The binder covers a stretch of β-sheet, and an adjoining loop, on a SnoaL-like protein from Saccharothrix coeruleofusca. This surface mixes glycines and small hydrophobic side chains with polar and charged ones, including several arginines. All structures and binding effects described here come from computation, not from measurement.

The target sequence: MSLRMWTLREYSVATPVRLPRPRVEDASPVLLDPRRLLSAVVEAVDGRRSLGQLRAVLRGPALEEVGRLFSPGVGVRLGTVRLCWVSNGVAEIGGTVRQRSRVRGLAARVELVEGAWRCTRFQLLP

The starting design, a helical minibinder of 65 residues: MSRNWSEKAFLPRLAALELILDGAVDIEEAVDEVRDELTEEEQEDLREEAEERLREKREREERER

Structure prediction before any mutation:
Amino acid sequence: MSLRMWTLREYSVATPVRLPRPRVEDASPVLLDPRRLLSAVVEAVDGRRSLGQLRAVLRGPALEEVGRLFSPGVGVRLGTVRLCWVSNGVAEIGGTVRQRSRVRGLAARVELVEGAWRCTRFQLLP
Amino acid sequence: MSRNWSEKAFLPRLAALELILDGAVDIEEAVDEVRDELTEEEQEDLREEAEERLREKREREERER
């Protein structure tokens, strides 16, 4: 399953102030599927996916944060996802998580590292 | 509208905005959730951005009725 190239029209942009417009020939940009990526992370927080499966996707601070948030059996599910394209190779993603009747705010930073998108920071509000 | 956000504040700001736009909490509740990670100036900028985004959302919903 390949990550899909996403555009500003498909996802609301929260802070586009740092987005330079790419106009040169594409060097085959790697596609990012923010919903699929965050769904996997939220599944790991909820214990429905092994954190080991995400070691290739999560980098240091984000991996530590997901491990700290680990709360199996609570039933957290990804809600909305909105994407901000901040610069070449860096994106910031906002969204929500639903936990029974609660809605929790969520944000992540993803970076293109060695040809793959990796989540380098992750935050889920209490 | 200020764009002088510290690197520490980018994610908390986005997370708070998503809560507000979902309607789960009001602006002050969302700001309280992230207060420790934002300066006072950043908190005020967040309030202003949230008010603008809610206004835009309300206007869009009225056009789609």

Every mutation is in the binder. Each mutant is built on, and compared with, the current lead, which at first is the starting design.

What does A15->Y + L19->Q do to the starting design?

Prediction: The modelled interaction gets much weaker, and the mutant has no reliable placement. In the lead, A15 lies against target G105, L106 and L125, and L19 against target V103, R104 and G105. Tyrosine may be too bulky and glutamine too polar for this patch, but their effects cannot be separated.

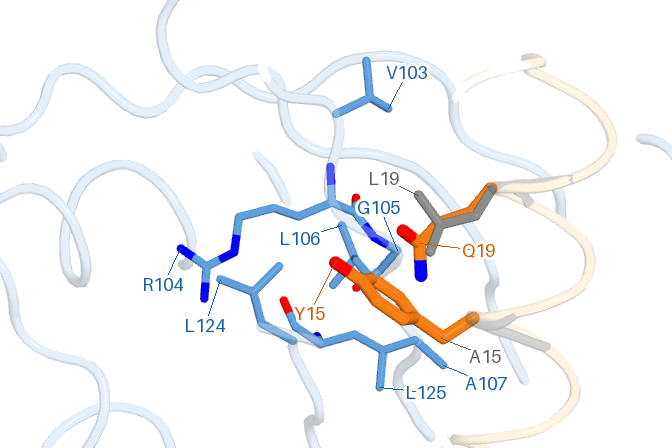
A15->Y + L19->Q on the earlier pose near target V103 to A107 and L125, with old side chains gray, new ones orange and target residues blue. These views use one predicted model apiece and draw its polar contacts as dashes; the text counts only contacts that most of the models share.

How does R13->S + E49->D compare?

Prediction: Predicted affinity is essentially unchanged, and the lead stays. Neither position holds a steady contact with the target, before or after. The binder shifts and its L11 leaves target F122, at no evident cost.

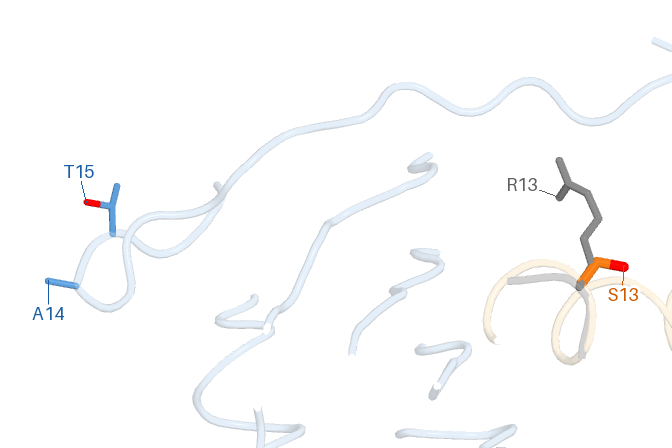
R13->S, shown with target A14 and T15.

What happens with L14->I + A15->Q on the first helix?

Prediction: Predicted affinity decreases sharply, with no dependable pose. L14 had rested against target E92, and A15 against target G105, L106 and L125. This is another larger side chain at position 15, which suggests a lack of room, though the branched isoleucine could also contribute.

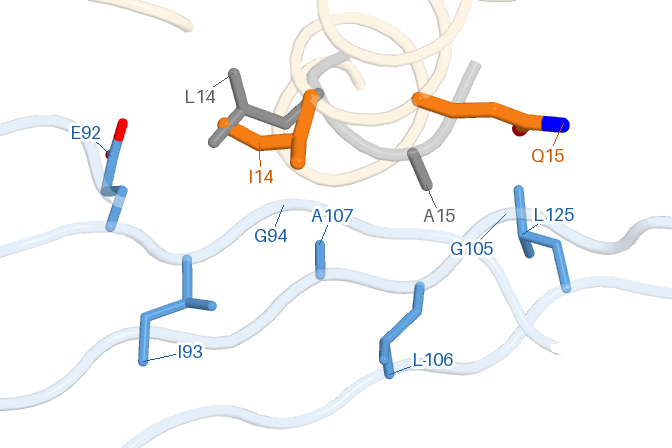
L14->I + A15->Q beside target E92 to G94, G105 to A107 and L125.

And if the mutations are F10->M + E37->K?

Prediction: The modelled interaction gets stronger, and this mutant becomes the current lead. F10 had leaned on target E92, which M10 only grazes, and K37 gives up the hydrogen bond E37 made to target Q123. Binder P12 also leaves Q123, while binder D22 gains a salt bridge to target R98. That bridge may help, but the mostly reduced contacts do not readily explain the gain.

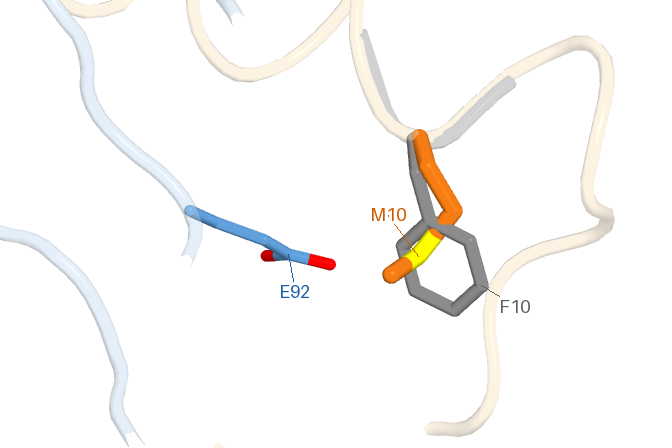
F10->M near target E92, with the old binder overlaid on the new pose.

Where does E18->Q + E33->I take the design?

Prediction: Predicted affinity increases, and both mutations are carried forward. E18 had a salt bridge to target R82. The neutral Q18 still touches target R82, G94 and G95, and now reaches T96 and hydrogen bonds to T80. E33 only brushed target P126, whereas I33 settles against target L125, a natural hydrophobic partner.

Binder D22 trades its bridge to R98 for a hydrogen bond to T80, P12 returns to target Q123, and L14 leaves target C84 and A107. Either the polar network or the new hydrophobic contact could account for the gain.

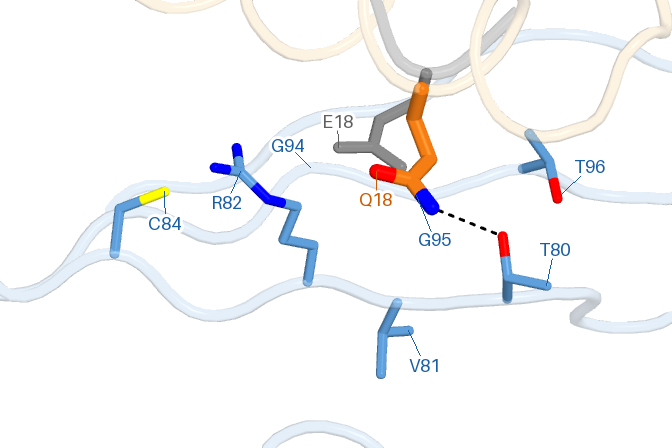
E18->Q among target T80, R82, C84 and G94 to T96.

What follows from L11->F + A24->G?

Prediction: The modelled interaction becomes far weaker. F11 keeps the leucine's contacts with target A107, A108, R121 and Q123 and adds E92, R109 and F122, but G24 loses the alanine's contact with target V103. The binder moves: its D22 loses a hydrogen bond to target T96, and its R53 leaves target R82 to bond with the backbone of target L8. The ring may displace the helix, or glycine may loosen the loop; touching more residues need not mean fitting better.

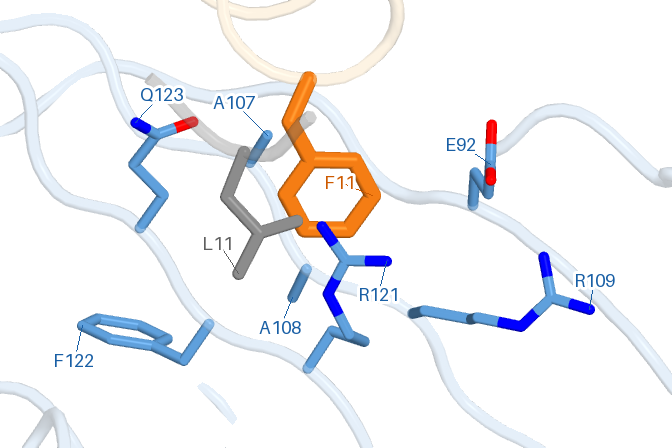
L11->F beside target E92, A107 to R109 and R121 to Q123.

What is the effect of Q18->K + A24->V?

Prediction: There is a large decrease in predicted affinity, and the binder's position becomes uncertain. Q18 had hydrogen bonded to target T80, and A24 had touched target V103. Lysine would bring a positive charge near target R82, and valine might crowd the loop; either could be responsible.

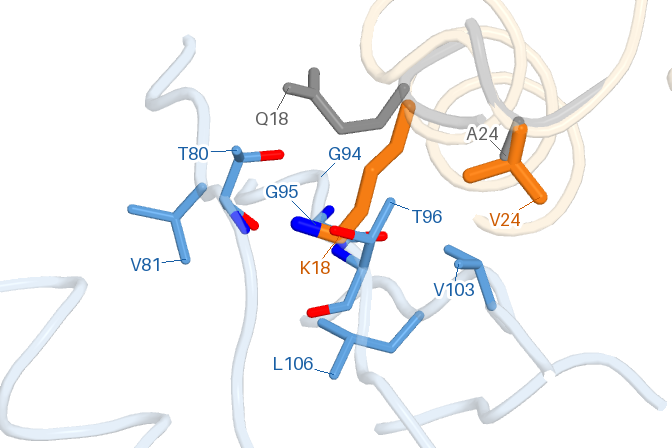
Q18->K + A24->V on the earlier pose, near target T80, G94 to T96 and V103.

How does the lead respond to A15->Y + I33->K?

Prediction: The modelled interaction gets much weaker, and no convincing complex emerges. Both original residues touch target L125, and lysine is a poorer partner for leucine than isoleucine is. Every mutant that enlarges A15 has now lost its pose. Although each carries a second mutation, the likely lesson is that the helix approaches target G105 too closely for a large side chain.

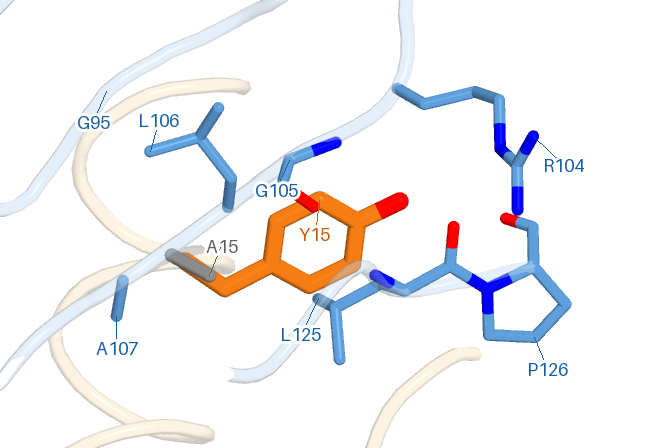
A15->Y on the earlier pose, near target R104 to A107, L125 and P126.

What about P12->Y + V34->M?

Prediction: Predicted affinity falls steeply. P12 had touched target Q123, but Y12 lies against target L125, which M34 contacts just as V34 did. The pose changes, binder I33 loses L125, and binder L14 picks up target I93. The two larger side chains plausibly crowd the space around L125.

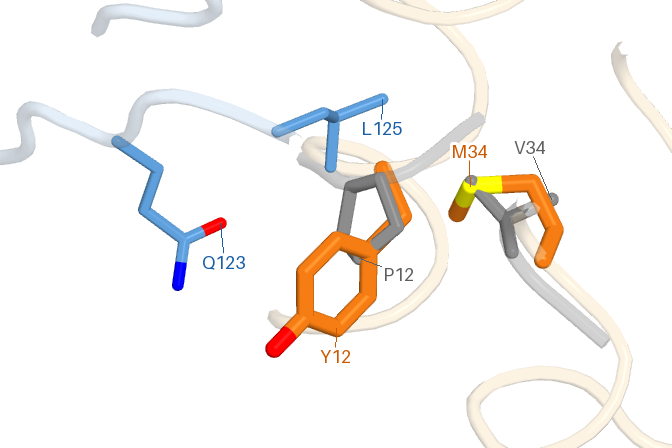
P12->Y + V34->M near target Q123 and L125, with the old binder overlaid on the new pose.

On the third helix, what comes of D45->N + R53->L?

Prediction: Predicted affinity increases, making this mutant the current lead. Position 45 has no steady contact in either form. R53 had sat against target R82, positive charge beside positive charge, while the neutral L53 hardly reaches it. Relief of that repulsion is the likeliest reason, though the two mutations are not tested apart.

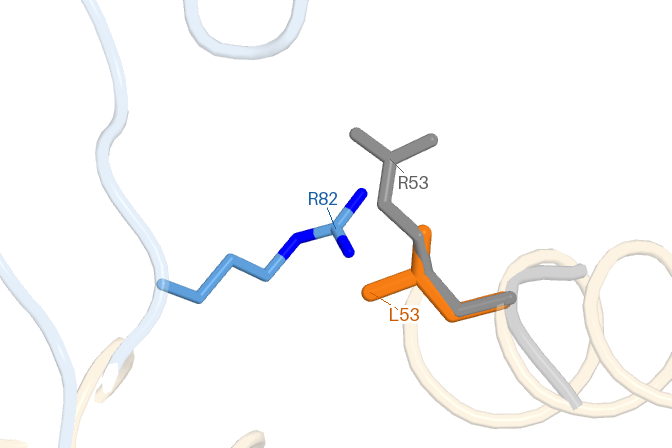
R53->L near target R82, with the old binder overlaid on the new pose.

Does E51->N + E52->D make a difference?

Prediction: The modelled interaction holds about level, so the lead is kept. Removing one charge and shortening another side chain seems to matter little where neither the old nor the new residues steadily engage the target.

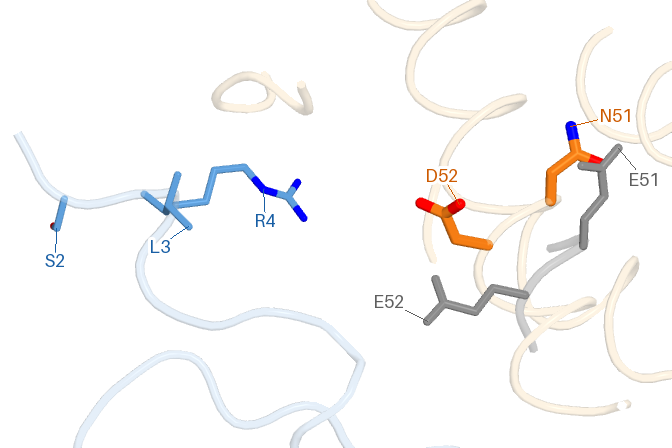
E51->N + E52->D, shown with target S2, L3 and R4.

What does E48->D + E52->F bring?

Prediction: Predicted affinity stays about the same, and the lead is unchanged. The pose shifts, but neither position has a lasting contact before or after. Even an aromatic ring apparently adds nothing without a surface to rest on.

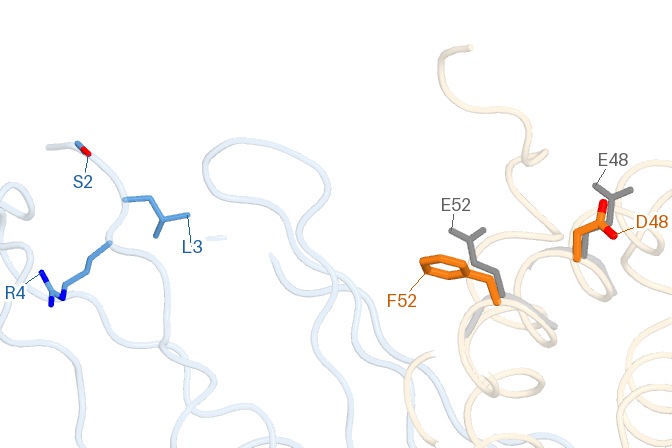
E48->D + E52->F, shown with target S2, L3 and R4.

How does Q18->Y + E48->H fare?

Prediction: The modelled interaction is much weaker. Y18 stays over target G94 and G95 and touches R82 and C84, but loses the glutamine's hydrogen bond to T80 and its contact with T96. The binder shifts, bringing its L14 onto target G94 and A107 and breaking the hydrogen bonds from its D22 to both threonines. Position 48 stays out of contact, so the ring at 18 is the likelier cause.

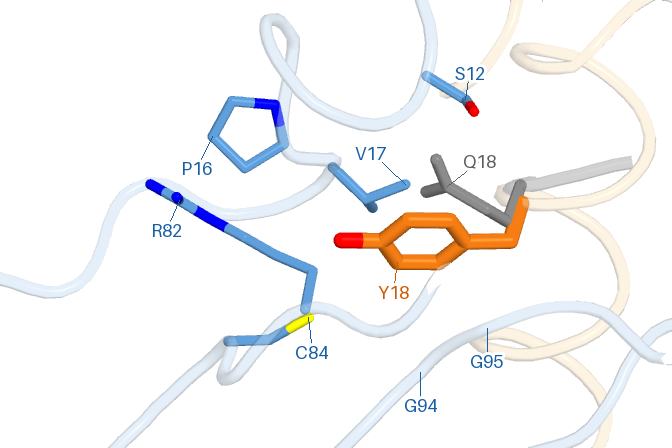
Q18->Y near target R82, C84, G94 and G95, with the old binder overlaid on the new pose.

What changes with D22->Y + E49->K?

Prediction: Predicted affinity decreases. D22 had hydrogen bonded to target T80 and T96. Y22 still touches both and reaches target V103, but hydrogen bonds to target R98 instead. In the shifted pose, binder Q18 loses its hold on the threonines too. Position 49 remains out of contact. New contacts from binder R3 to target W85 and E92, the latter a salt bridge, apparently do not compensate.

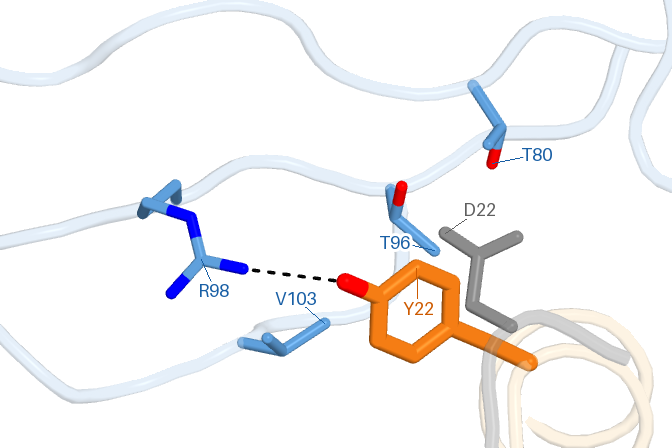
D22->Y among target T80, T96, R98 and V103.

And what of D22->S + E49->H?

Prediction: The modelled interaction gets weaker. S22 only skims target T96 and V103, without the aspartate's hydrogen bonds, while H49 gains a contact with target W6. Again the binder moves and its Q18 lets go of target T80 and T96. With both a larger and a smaller replacement losing ground, aspartate seems to have the reach and acceptor oxygens these hydroxyls need, although position 49 changes both times.

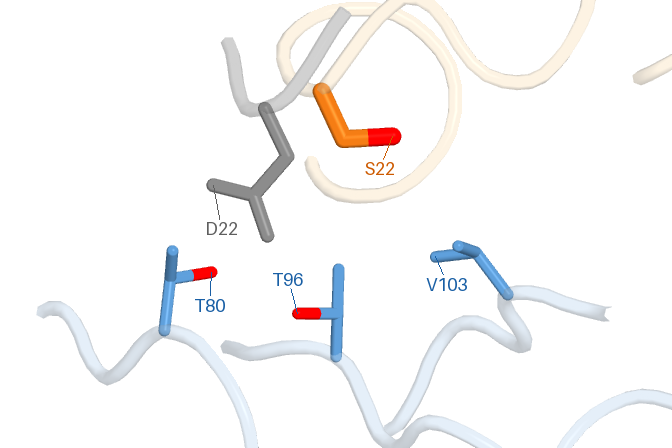
D22->S beside target T80, T96 and V103.

What results from L11->M + I33->V?

Prediction: Predicted affinity goes down. M11 retains the leucine's contacts and adds target F122, and V33 touches target L125 as I33 did. The contacts alone do not explain the decrease; methionine's flexibility or valine's smaller surface might.

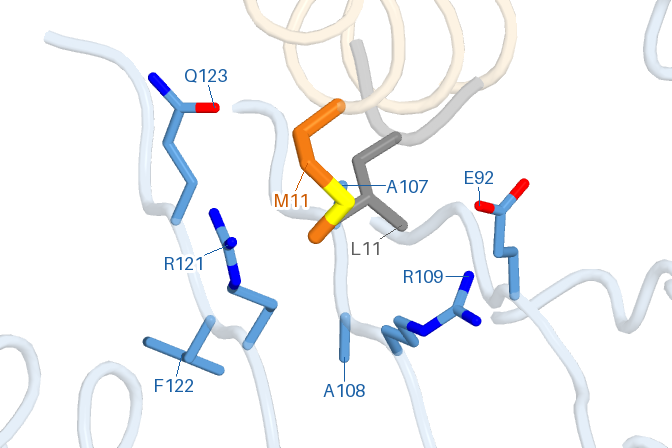
L11->M beside target E92, A107 to R109 and R121 to Q123.

How does L19->W + E49->T turn out?

Prediction: The modelled interaction weakens greatly, leaving no trustworthy pose. E49 had no steady contact, so suspicion falls on replacing L19, which lay along target V103, R104 and G105. Tryptophan may be too large there and the earlier glutamine too polar, which would fit a site suited to a medium aliphatic side chain.

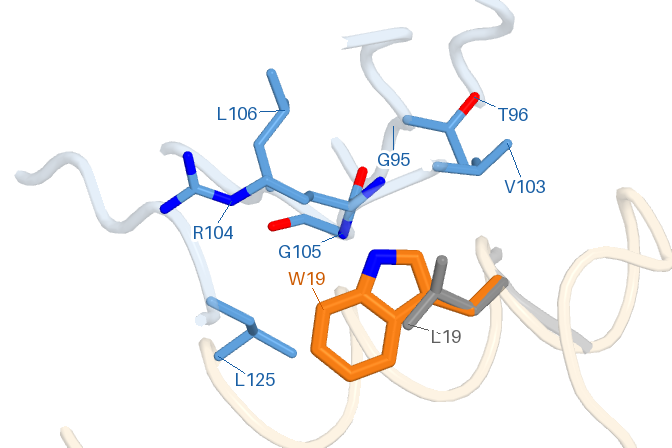
L19->W on the earlier pose, near target G95, T96, V103 to L106 and L125.

What does the model make of L11->I + E51->N?

Prediction: Predicted affinity decreases. I11 keeps target A107, A108 and Q123 but loses the leucine's contact with R121. Binder P12 also leaves Q123, and binder V34 leaves target L125. E51->N makes no steady contact and appeared earlier in a neutral mutant, which points to position 11. Leucine's shape seems to suit this site better than those of isoleucine, methionine or phenylalanine.

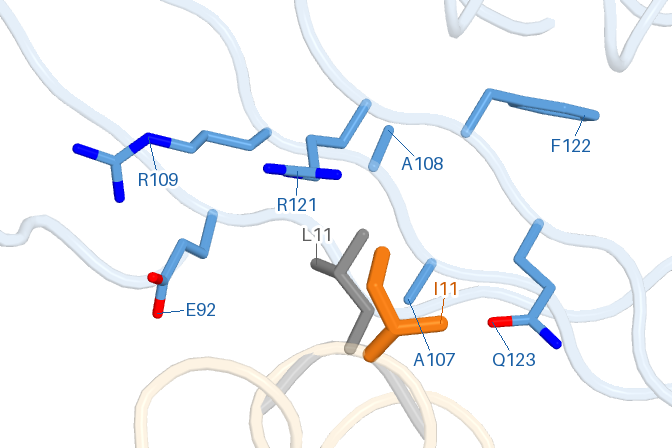
L11->I beside target E92, A107 to R109 and R121 to Q123.

The best design overall carries F10->M + E37->K, E18->Q + E33->I and D45->N + R53->L. Its modelled interface is confident, and its predicted affinity is far higher than that of the starting design.

The final sequence: MSRNWSEKAMLPRLAALQLILDGAVDIEEAVDIVRDKLTEEEQENLREEAEELLREKREREERER

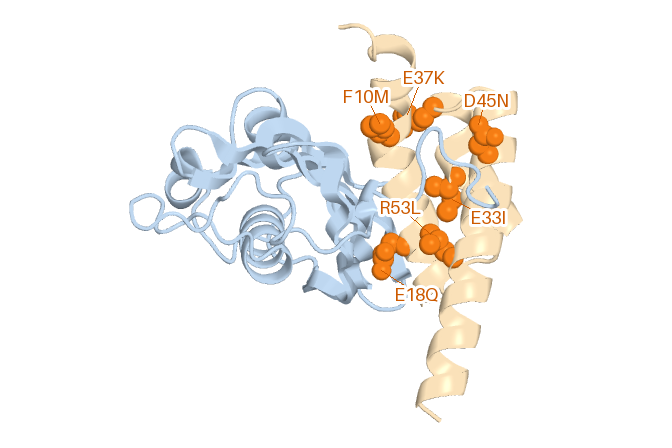
The whole final complex, with the target pale blue, the binder pale orange and side chains that differ from the start as orange spheres.

The predictions favor a helix lying close along the target's sheet, with leucine at binder position 11 over target A107, A108, R121 and Q123, alanine at 15 against G105, and leucine at 19 along V103 to G105. Glutamine at 18 and aspartate at 22 supply hydrogen bonds to target T80 and, from 22, to T96. Isoleucine at 33 and valine at 34 cover target L125. Around this core, binder P12 meets target Q123, L14 meets E92, L21 meets R82, A24 meets V103, and E7 forms a salt bridge with R121.

Since mutations came in pairs, these preferences are inferences. They argue against large side chains at 15, aromatic rings at 11, 12, 18, 19 and 22, and positive charge near target R82. Binder positions without steady contacts, such as 13, 51 and 52, appear tolerant but offer little predicted gain.